Shaping a minibinder against an erythroferrone-like protein

The surface this binder covered combined an exposed strand, a cluster of arginines and a partly hydrophobic loop. It belonged to an erythroferrone-like protein from the fish Kryptolebias marmoratus. All structures and binding effects described here were computed, not measured.

Target sequence: ECDRPSRVSTSFSRHLLQDVSVPRRSLQELQLFSMPSDPERSLQRGQTFNSSTGRYTAPLSGFYQFTASLLISGDKVQVRVRDSVRAAICIESLCLNRRSVESVTGAAAAGGTFTILLTGTLYLQQVGEYVSVFVDNATGSSISILRDSQFSGILLGV

Starting minibinder, 63 residues: GPELPASYSYQELAEALNEHRRERGLPLLPEEMLKDPDPITLPMEEQAEAQRIARERLARAAQ

Predicted complex (target, then binder):
Amino acid sequence: ECDRPSRVSTSFSRHLLQDVSVPRRSLQELQLFSMPSDPERSLQRGQTFNSSTGRYTAPLSGFYQFTASLLISGDKVQVRVRDSVRAAICIESLCLNRRSVESVTGAAAAGGTFTILLTGTLYLQQVGEYVSVFVDNATGSSISILRDSQFSGILLGV
Amino acid sequence: GPELPASYSYQELAEALNEHRRERGLPLLPEEMLKDPDPITLPMEEQAEAQRIARERLARAAQ
């Protein structure tokens, strides 16, 4: 058997600690996620999720699967035909078509709570690239991303 | 890196894009777009470009 490299943490699963207000006509990176439930795993080489910034830094280049489940509440959302809420998992804070996982919904019915679920595969080309979750509120009203919204990821292969 | 802003208003993105256009002699964005940008007039592709430009401004300011 070939030499085995040191184990590197290749997955994470975290949830939002507090509601996040996203002002009208703005993009917001989600921050302040839970700490890992296993303190010894958080001390292992390759601990790569920064709970304060909400950014996962790739310990290895390769294909990753990321998933986010966002609980969203709007007060009274005035719906225009073009209004939407978009969530994206973006590389290096740049939400580019070829380098992001996105999900878009039209504005929810007034006074509602809804979920945006997104999952997809991203190729992280270089060790040290990070990913994080953005919410693009393309409506005329503030929305809230509710606590316990989740963000997770796992390395699939090199 | 970690110094990048966590959020951008559409107005901030439009202003950054407009300054970039001014530096290059390109047509400027309409004034109404700078005050209350709308999804029709600042689509996701332009938002991503504005994020890239804002990121470059932060890098220059760090010198």

At the start, binder residues A6, Y8 and Y10 made backbone hydrogen bonds with target E29, L27 and R25. A binder loop offered acidic side chains to the arginines, and the third helix reached target E92 and S93. Each variant was built on, and compared with, the best design so far, called the baseline.

The first variant combined Y10D, R52H and R55H. Y10, in the first helix, lay against target R25, S26, L27 and A138 and hydrogen-bonded to D136. In the third helix, R52 grazed target L94 and R55 paired with target E92. Per the model, binding moved sharply downward. No reliable pose emerged, perhaps because both an aromatic ring and a salt bridge were gone.

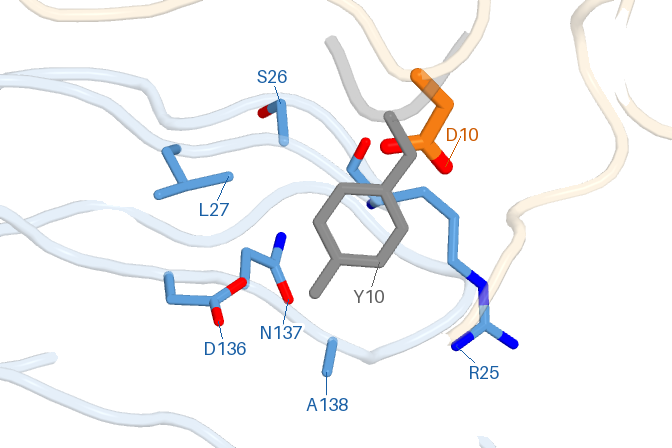
Y10D overlaid on the earlier pose near target R25, D136 and A138, with the old side chain gray, the new one orange and target residues blue. These views use one predicted model apiece and draw its polar contacts as dashes; the text goes by what most predictions agree on, which may be fewer bonds.

Next came Y10E, L13K and D38N, replacing the same tyrosine, a leucine that brushed target L27 and a loop aspartate paired with target R25. The computed outcome was strongly negative for binding. The binder could not be placed with confidence, and lost packing or lost charge pairing could each have contributed.

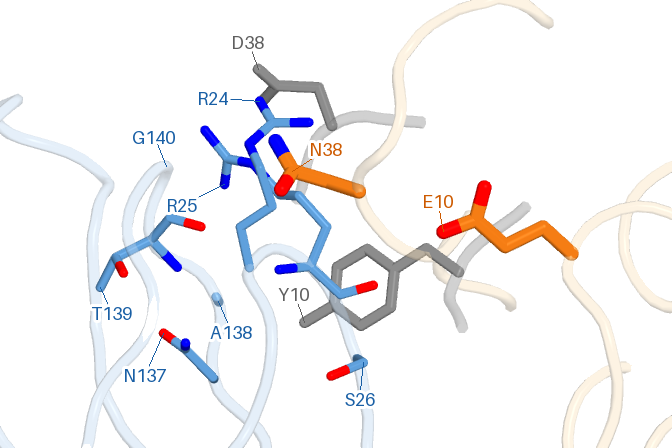
Y10E and D38N overlaid on the earlier pose near target R24, R25 and A138.

A48T changed a third-helix alanine that only just reached target L94, C95 and L96. The predicted binding verdict was much improved. Threonine nestled against target L94, C95 and F134 and hydrogen-bonded to the C95 backbone, while binder M44 gained packing. Its methyl and hydroxyl probably suited a site where greasy side chains surround exposed backbone. A48T joined the baseline.

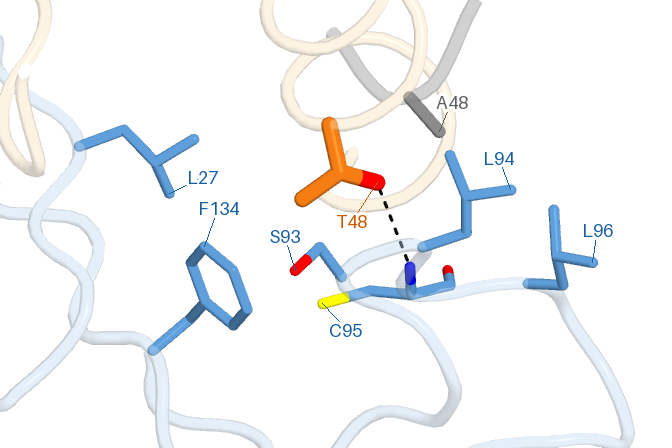
A48T beside target L94, C95 and F134.

L42Y replaced a loop leucine in faint contact with target R86 and D136. Predicted affinity was greatly diminished. The tyrosine found no lasting partner, the binder shifted, and its M44 lost the new packing, suggesting that the ring fitted this loop poorly.

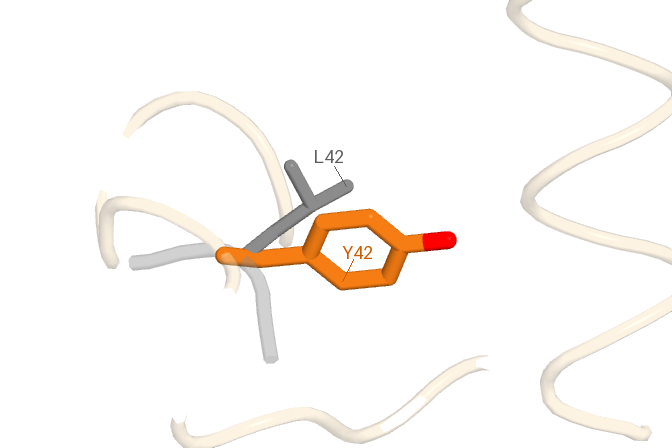
L42Y, with the old binder overlaid on the new pose and no target residue near enough to draw.

A6S and Q51Y came together. A6 had bonded through its backbone to target Q28 and E29 and rested on Q31, while Q51 lay against target L27. With these swaps, modelled affinity fell steeply. Serine kept the backbone bonds but left target Q31, and the tyrosine made no stable contact in a shifted pose. This pair alone could not show which swap was responsible.

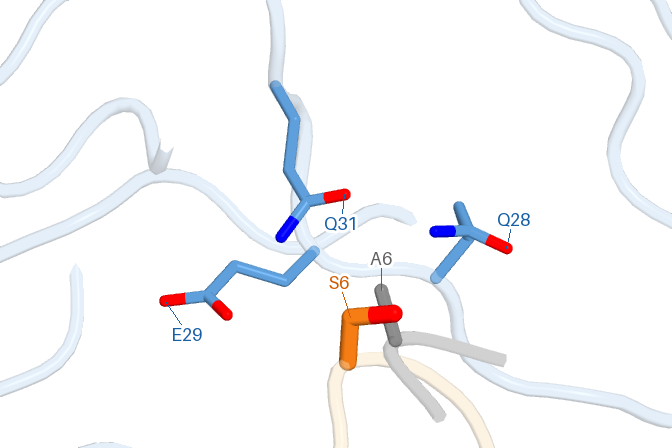
A6S beside target Q28, E29 and Q31.

Another variant carried Y10Q, E49V and R52E. Y10 spanned target R25, S26, D136 and A138, while E49 skimmed target L94 and R52 leaned on it. In the model, binding moved far below the baseline. Glutamine held target R25 but gave up the ring's other contacts. The other two positions still reached target L94, making the missing tyrosine a plausible cause, though not an isolated one.

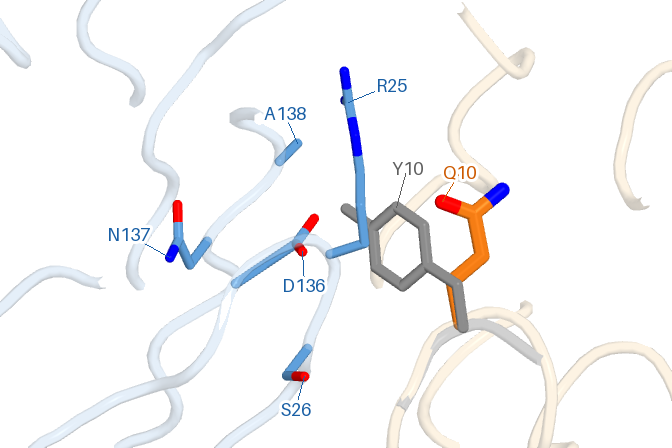
Y10Q beside target R25, S26, D136 and A138.

P43D and T48L altered a loop proline that grazed target R86 and the threonine bonded to target C95. The computed result was heavily negative for binding. Aspartate found no partner, leucine touched target L94 and L96 but not C95 or F134, and the pose moved. Leucine's side chain cannot hydrogen-bond, and removing proline may also have loosened the loop.

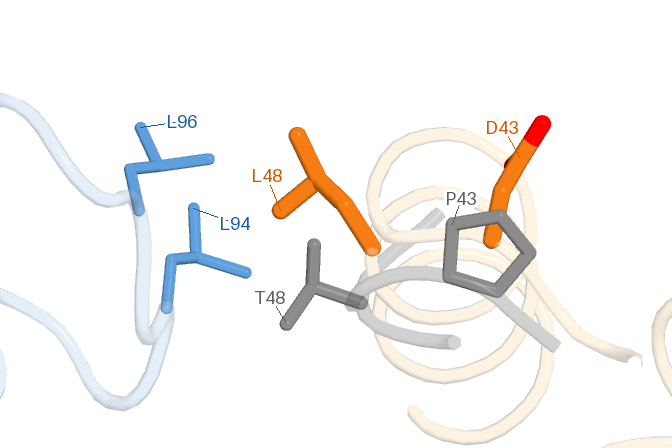
T48L and P43D with target L94 and L96, the old binder overlaid on the new pose.

S7V changed a strand serine in light contact with target P23, S26, L27 and Q28. The verdict on predicted binding was much worse. Valine packed against target P23 and Q28, but farther away binder M44 lost packing and binder E45 lost its backbone bond to target C95. A local gain may have come at the expense of the third helix's fit.

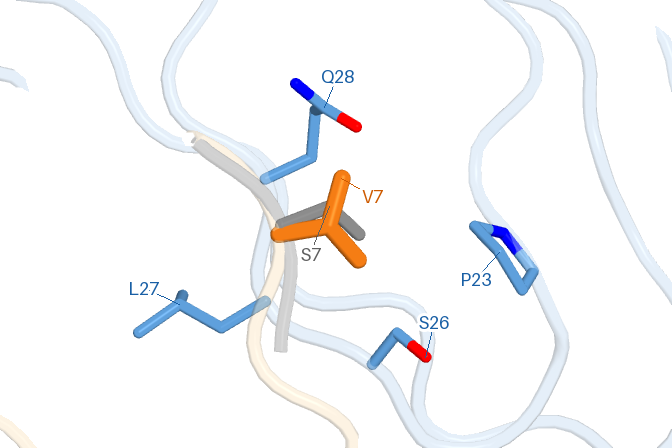
S7V beside target P23, S26, L27 and Q28.

S7A removed just the hydroxyl from that lightly engaged serine. Expected affinity was severely diminished, and the model settled on no dependable pose. The serine's sparse contacts did not explain so large an effect.

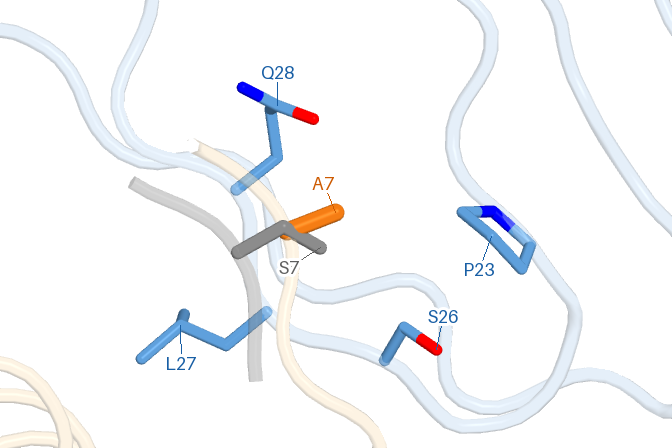
S7A beside target P23, S26, L27 and Q28.

S7V and Q51Y then returned alongside M33Q. S7 skimmed the target strand, Q51 rested on target L27, and M33, in the second helix, had no regular partner. Here predicted affinity climbed. Valine met target Q28, while tyrosine spread across target L27, E29, S93 and F134 and hydrogen-bonded to E29. A ring with a polar tip plausibly suited that mixed patch, although no swap could be credited alone. All three entered the baseline, including two that had appeared in losing variants.

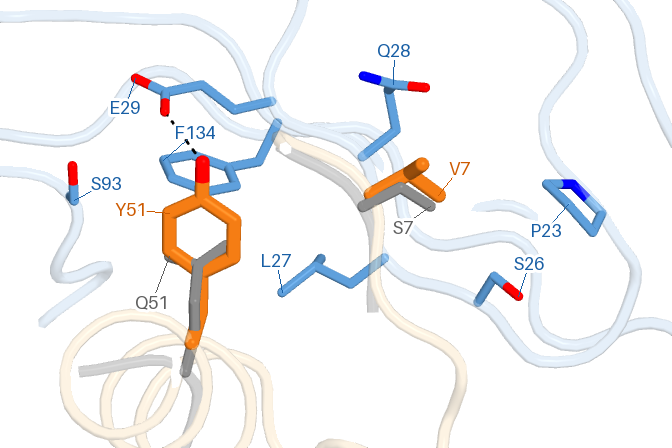
Q51Y and S7V with target L27, Q28, E29, S93 and F134.

A6S was now tried alone, on the alanine lying along target Q28, E29 and Q31. Per the model, binding dropped sharply. Serine kept those contacts and added a hydrogen bond to target Q28, yet binder D38, T41 and M44 lost contacts with target R25, A138 and R86, respectively. The extra bond apparently could not repay those distant losses.

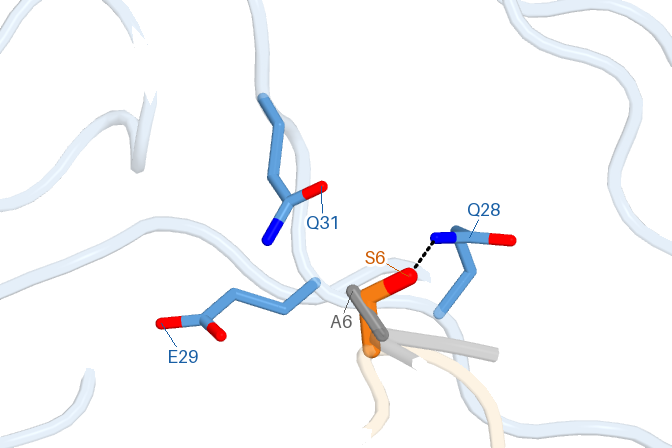
A6S with target Q28, E29 and Q31.

E3S, L13Y and Y51N changed an unengaged glutamate, a leucine resting on target L27 and the tyrosine spanning target L27, E29, S93 and F134. The computed effect on binding was strongly negative. No trustworthy pose remained. Losing the ring at 51 and crowding position 13 were both possible reasons.

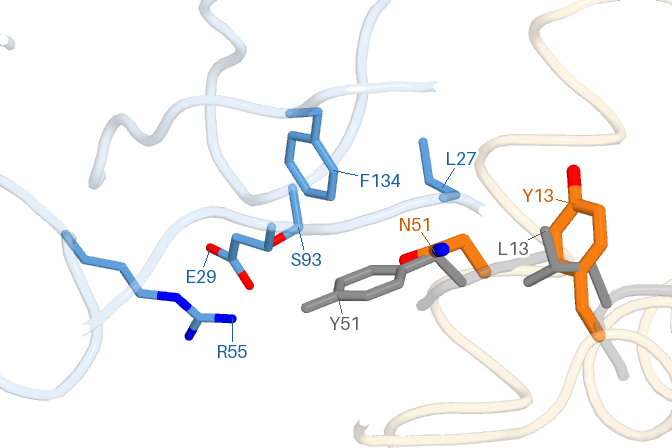
Y51N and L13Y overlaid on the earlier pose near target L27, E29 and F134.

A6L, Y8W and R55M followed. A6 and Y8 paired with the backbone of target E29 and L27, and binder R55 sat near the target's own R55. The model's verdict was worsened binding. Tryptophan kept its backbone bond and methionine removed the like-charge encounter, but leucine lost the bond to target E29. Any electrostatic relief was seemingly outweighed.

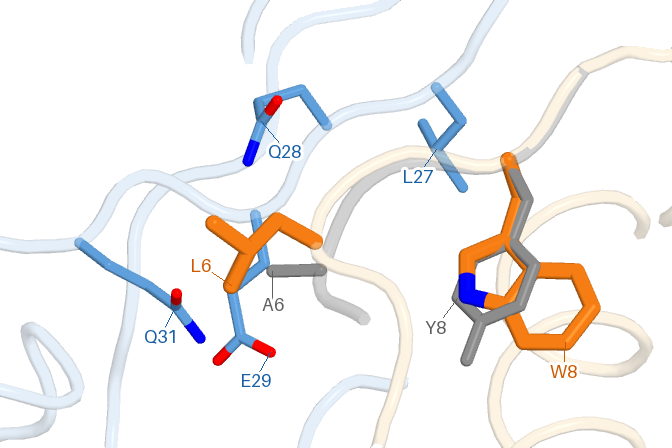
A6L and Y8W along target L27, Q28, E29 and Q31.

Y8F and T41E changed the tyrosine backbone-paired with target L27 and a loop threonine lying on target A138. Predicted affinity improved over the baseline. Phenylalanine preserved the pairing, and glutamate reached target R86 as well as A138. An acid probably suited this arginine-rich area, though it formed no salt bridge and was not tested alone. Both swaps were carried forward.

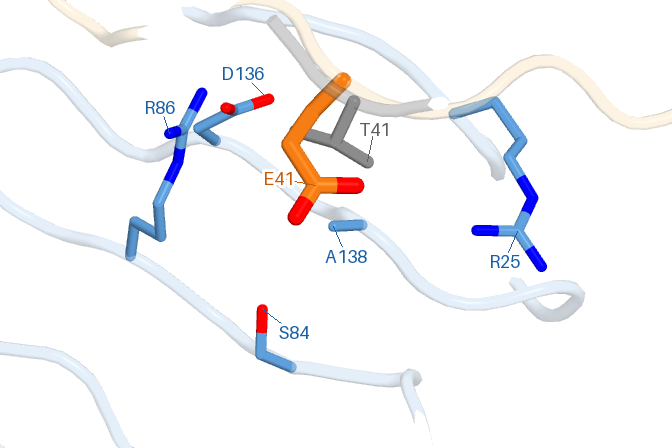
T41E near target R25, R86 and A138.

V7L, F8N and D38Y replaced the strand residues against target Q28 and L27, plus an aspartate now bridging target R24, R25 and R80. With these swaps, modelled affinity plunged. The binder had no convincing placement. Removing the charge shared by those arginines was a likely contributor, possibly compounded by the strand changes.

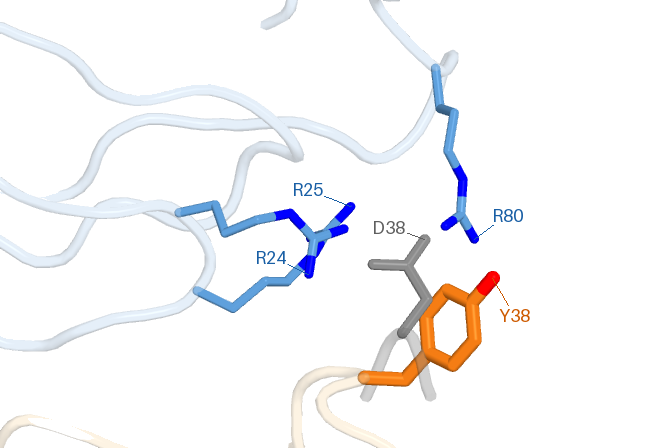
D38Y overlaid on the earlier pose among target R24, R25 and R80.

A6L reappeared with E41D and Q47Y. A6 lined the target strand, E41 touched target R86 and A138, and Q47 hydrogen-bonded to target D136. In the model, binding moved downward. Leucine kept its backbone bonds this time, but aspartate lost contact, perhaps being too short, and tyrosine lay against target D136 without the hydrogen bond.

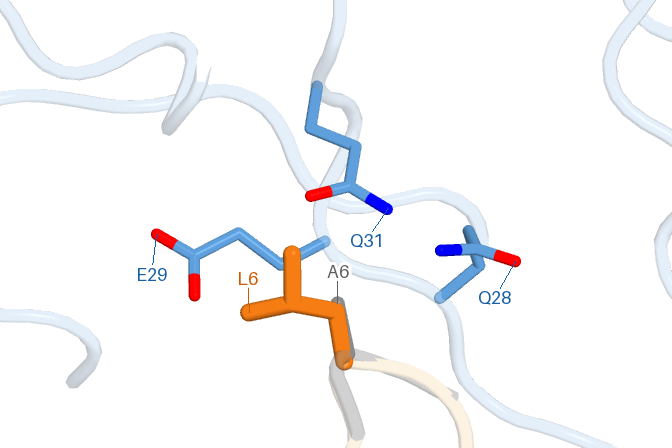
A6L beside target Q28, E29 and Q31.

A6V, V7T and L42Y altered residues resting on target Q31 and Q28, and a leucine whose backbone bonded to target R86. The computed outcome was deeply negative for binding. In a shifted pose, valine met target S93 and F134, threonine bonded to target L27 and Q28, and tyrosine was disengaged. The shift echoed L42Y alone, hinting at a shared cause.

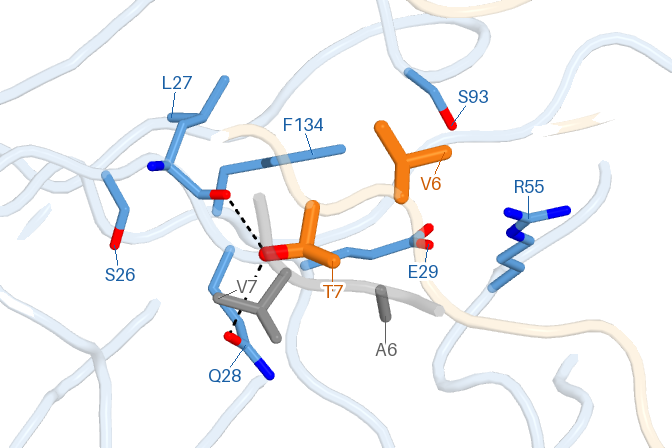
A6V and V7T with target L27, Q28, E29, S93 and F134.

A6G, F8N and R52V changed the residues paired with target E29 and L27 and an arginine leaning on target S93. Predicted binding was judged much worse. Asparagine kept its pairing and valine touched target S93 and L94, but glycine let go of the target. Its flexibility may have frayed the end of the strand.

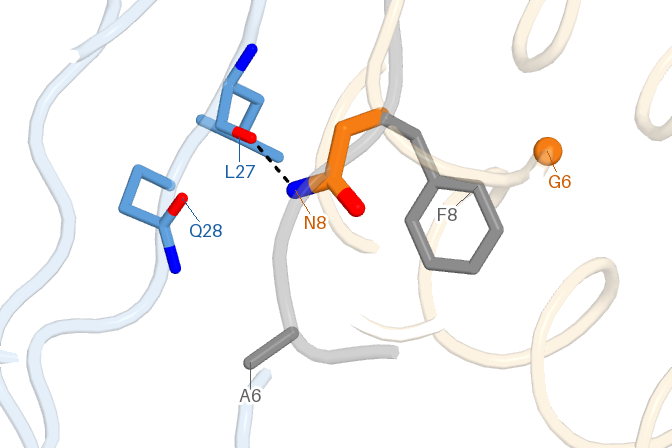
A6G and F8N near target L27 and Q28, the old binder overlaid on the new pose.

P37I and Q47K replaced a loop proline that brushed target R24 and the glutamine bonded to target D136. Expected affinity was diminished. Lysine formed a salt bridge with target D136 and isoleucine grazed target R80, but binder D38 lost its bridges to target R24 and R25. A rearranged loop, or added positive charge near the arginines, may have cost more than the new bridge returned.

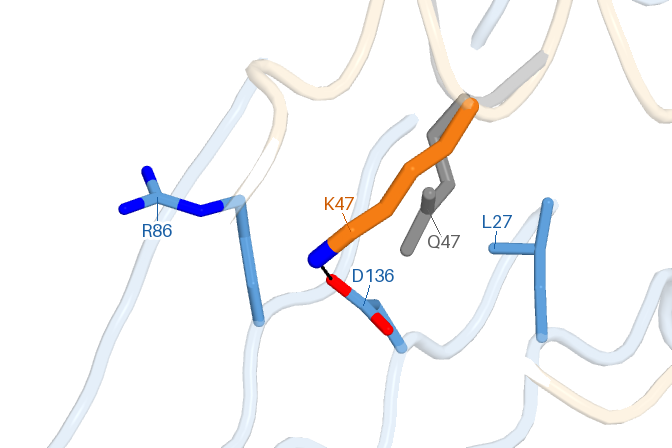
Q47K near target L27, R86 and D136.

The best design overall carried S7V, Y8F, M33Q, T41E, A48T and Q51Y. It had a confidently modelled interface and was predicted to bind far better than the start.

Final sequence: GPELPAVFSYQELAEALNEHRRERGLPLLPEEQLKDPDPIELPMEEQTEAYRIARERLARAAQ

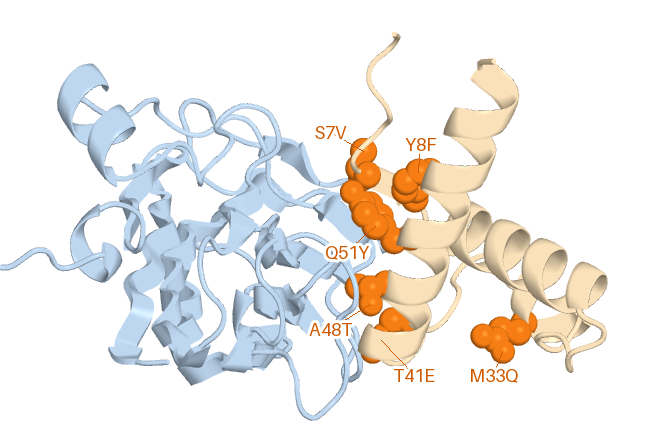
The final complex, with the target pale blue, the binder pale orange and side chains that differ from the start as orange spheres.

For this target, the predictions favored a binder whose positions 6, 8 and 10 pair with the backbone of target E29, L27 and R25. Alanine was preferred at 6, an aromatic ring was retained at 8, and tyrosine at 10 supplied both packing and a hydrogen bond to target D136. Valine at 7 depended on the swaps accompanying it.

In the binder's loop, they favored acids facing the target's arginines: aspartate at 38 and the longer glutamate at 41. Along the third helix, they favored methionine at 44 for packing, glutamine at 47 for target D136, and side chains that both pack and hydrogen-bond at 48 and 51. Threonine at 48 was the clearest single gain, while tyrosine at 51 succeeded in combination.

The predictions argued against serine at 6, alanine at 7 and tyrosine at 42, each costly alone. With less certainty, since the swaps came in groups, they also disfavored removing the ring at 10 or 51 or the charge at 38. A new local contact was worth having only when the rest of the modelled interface stayed largely in place.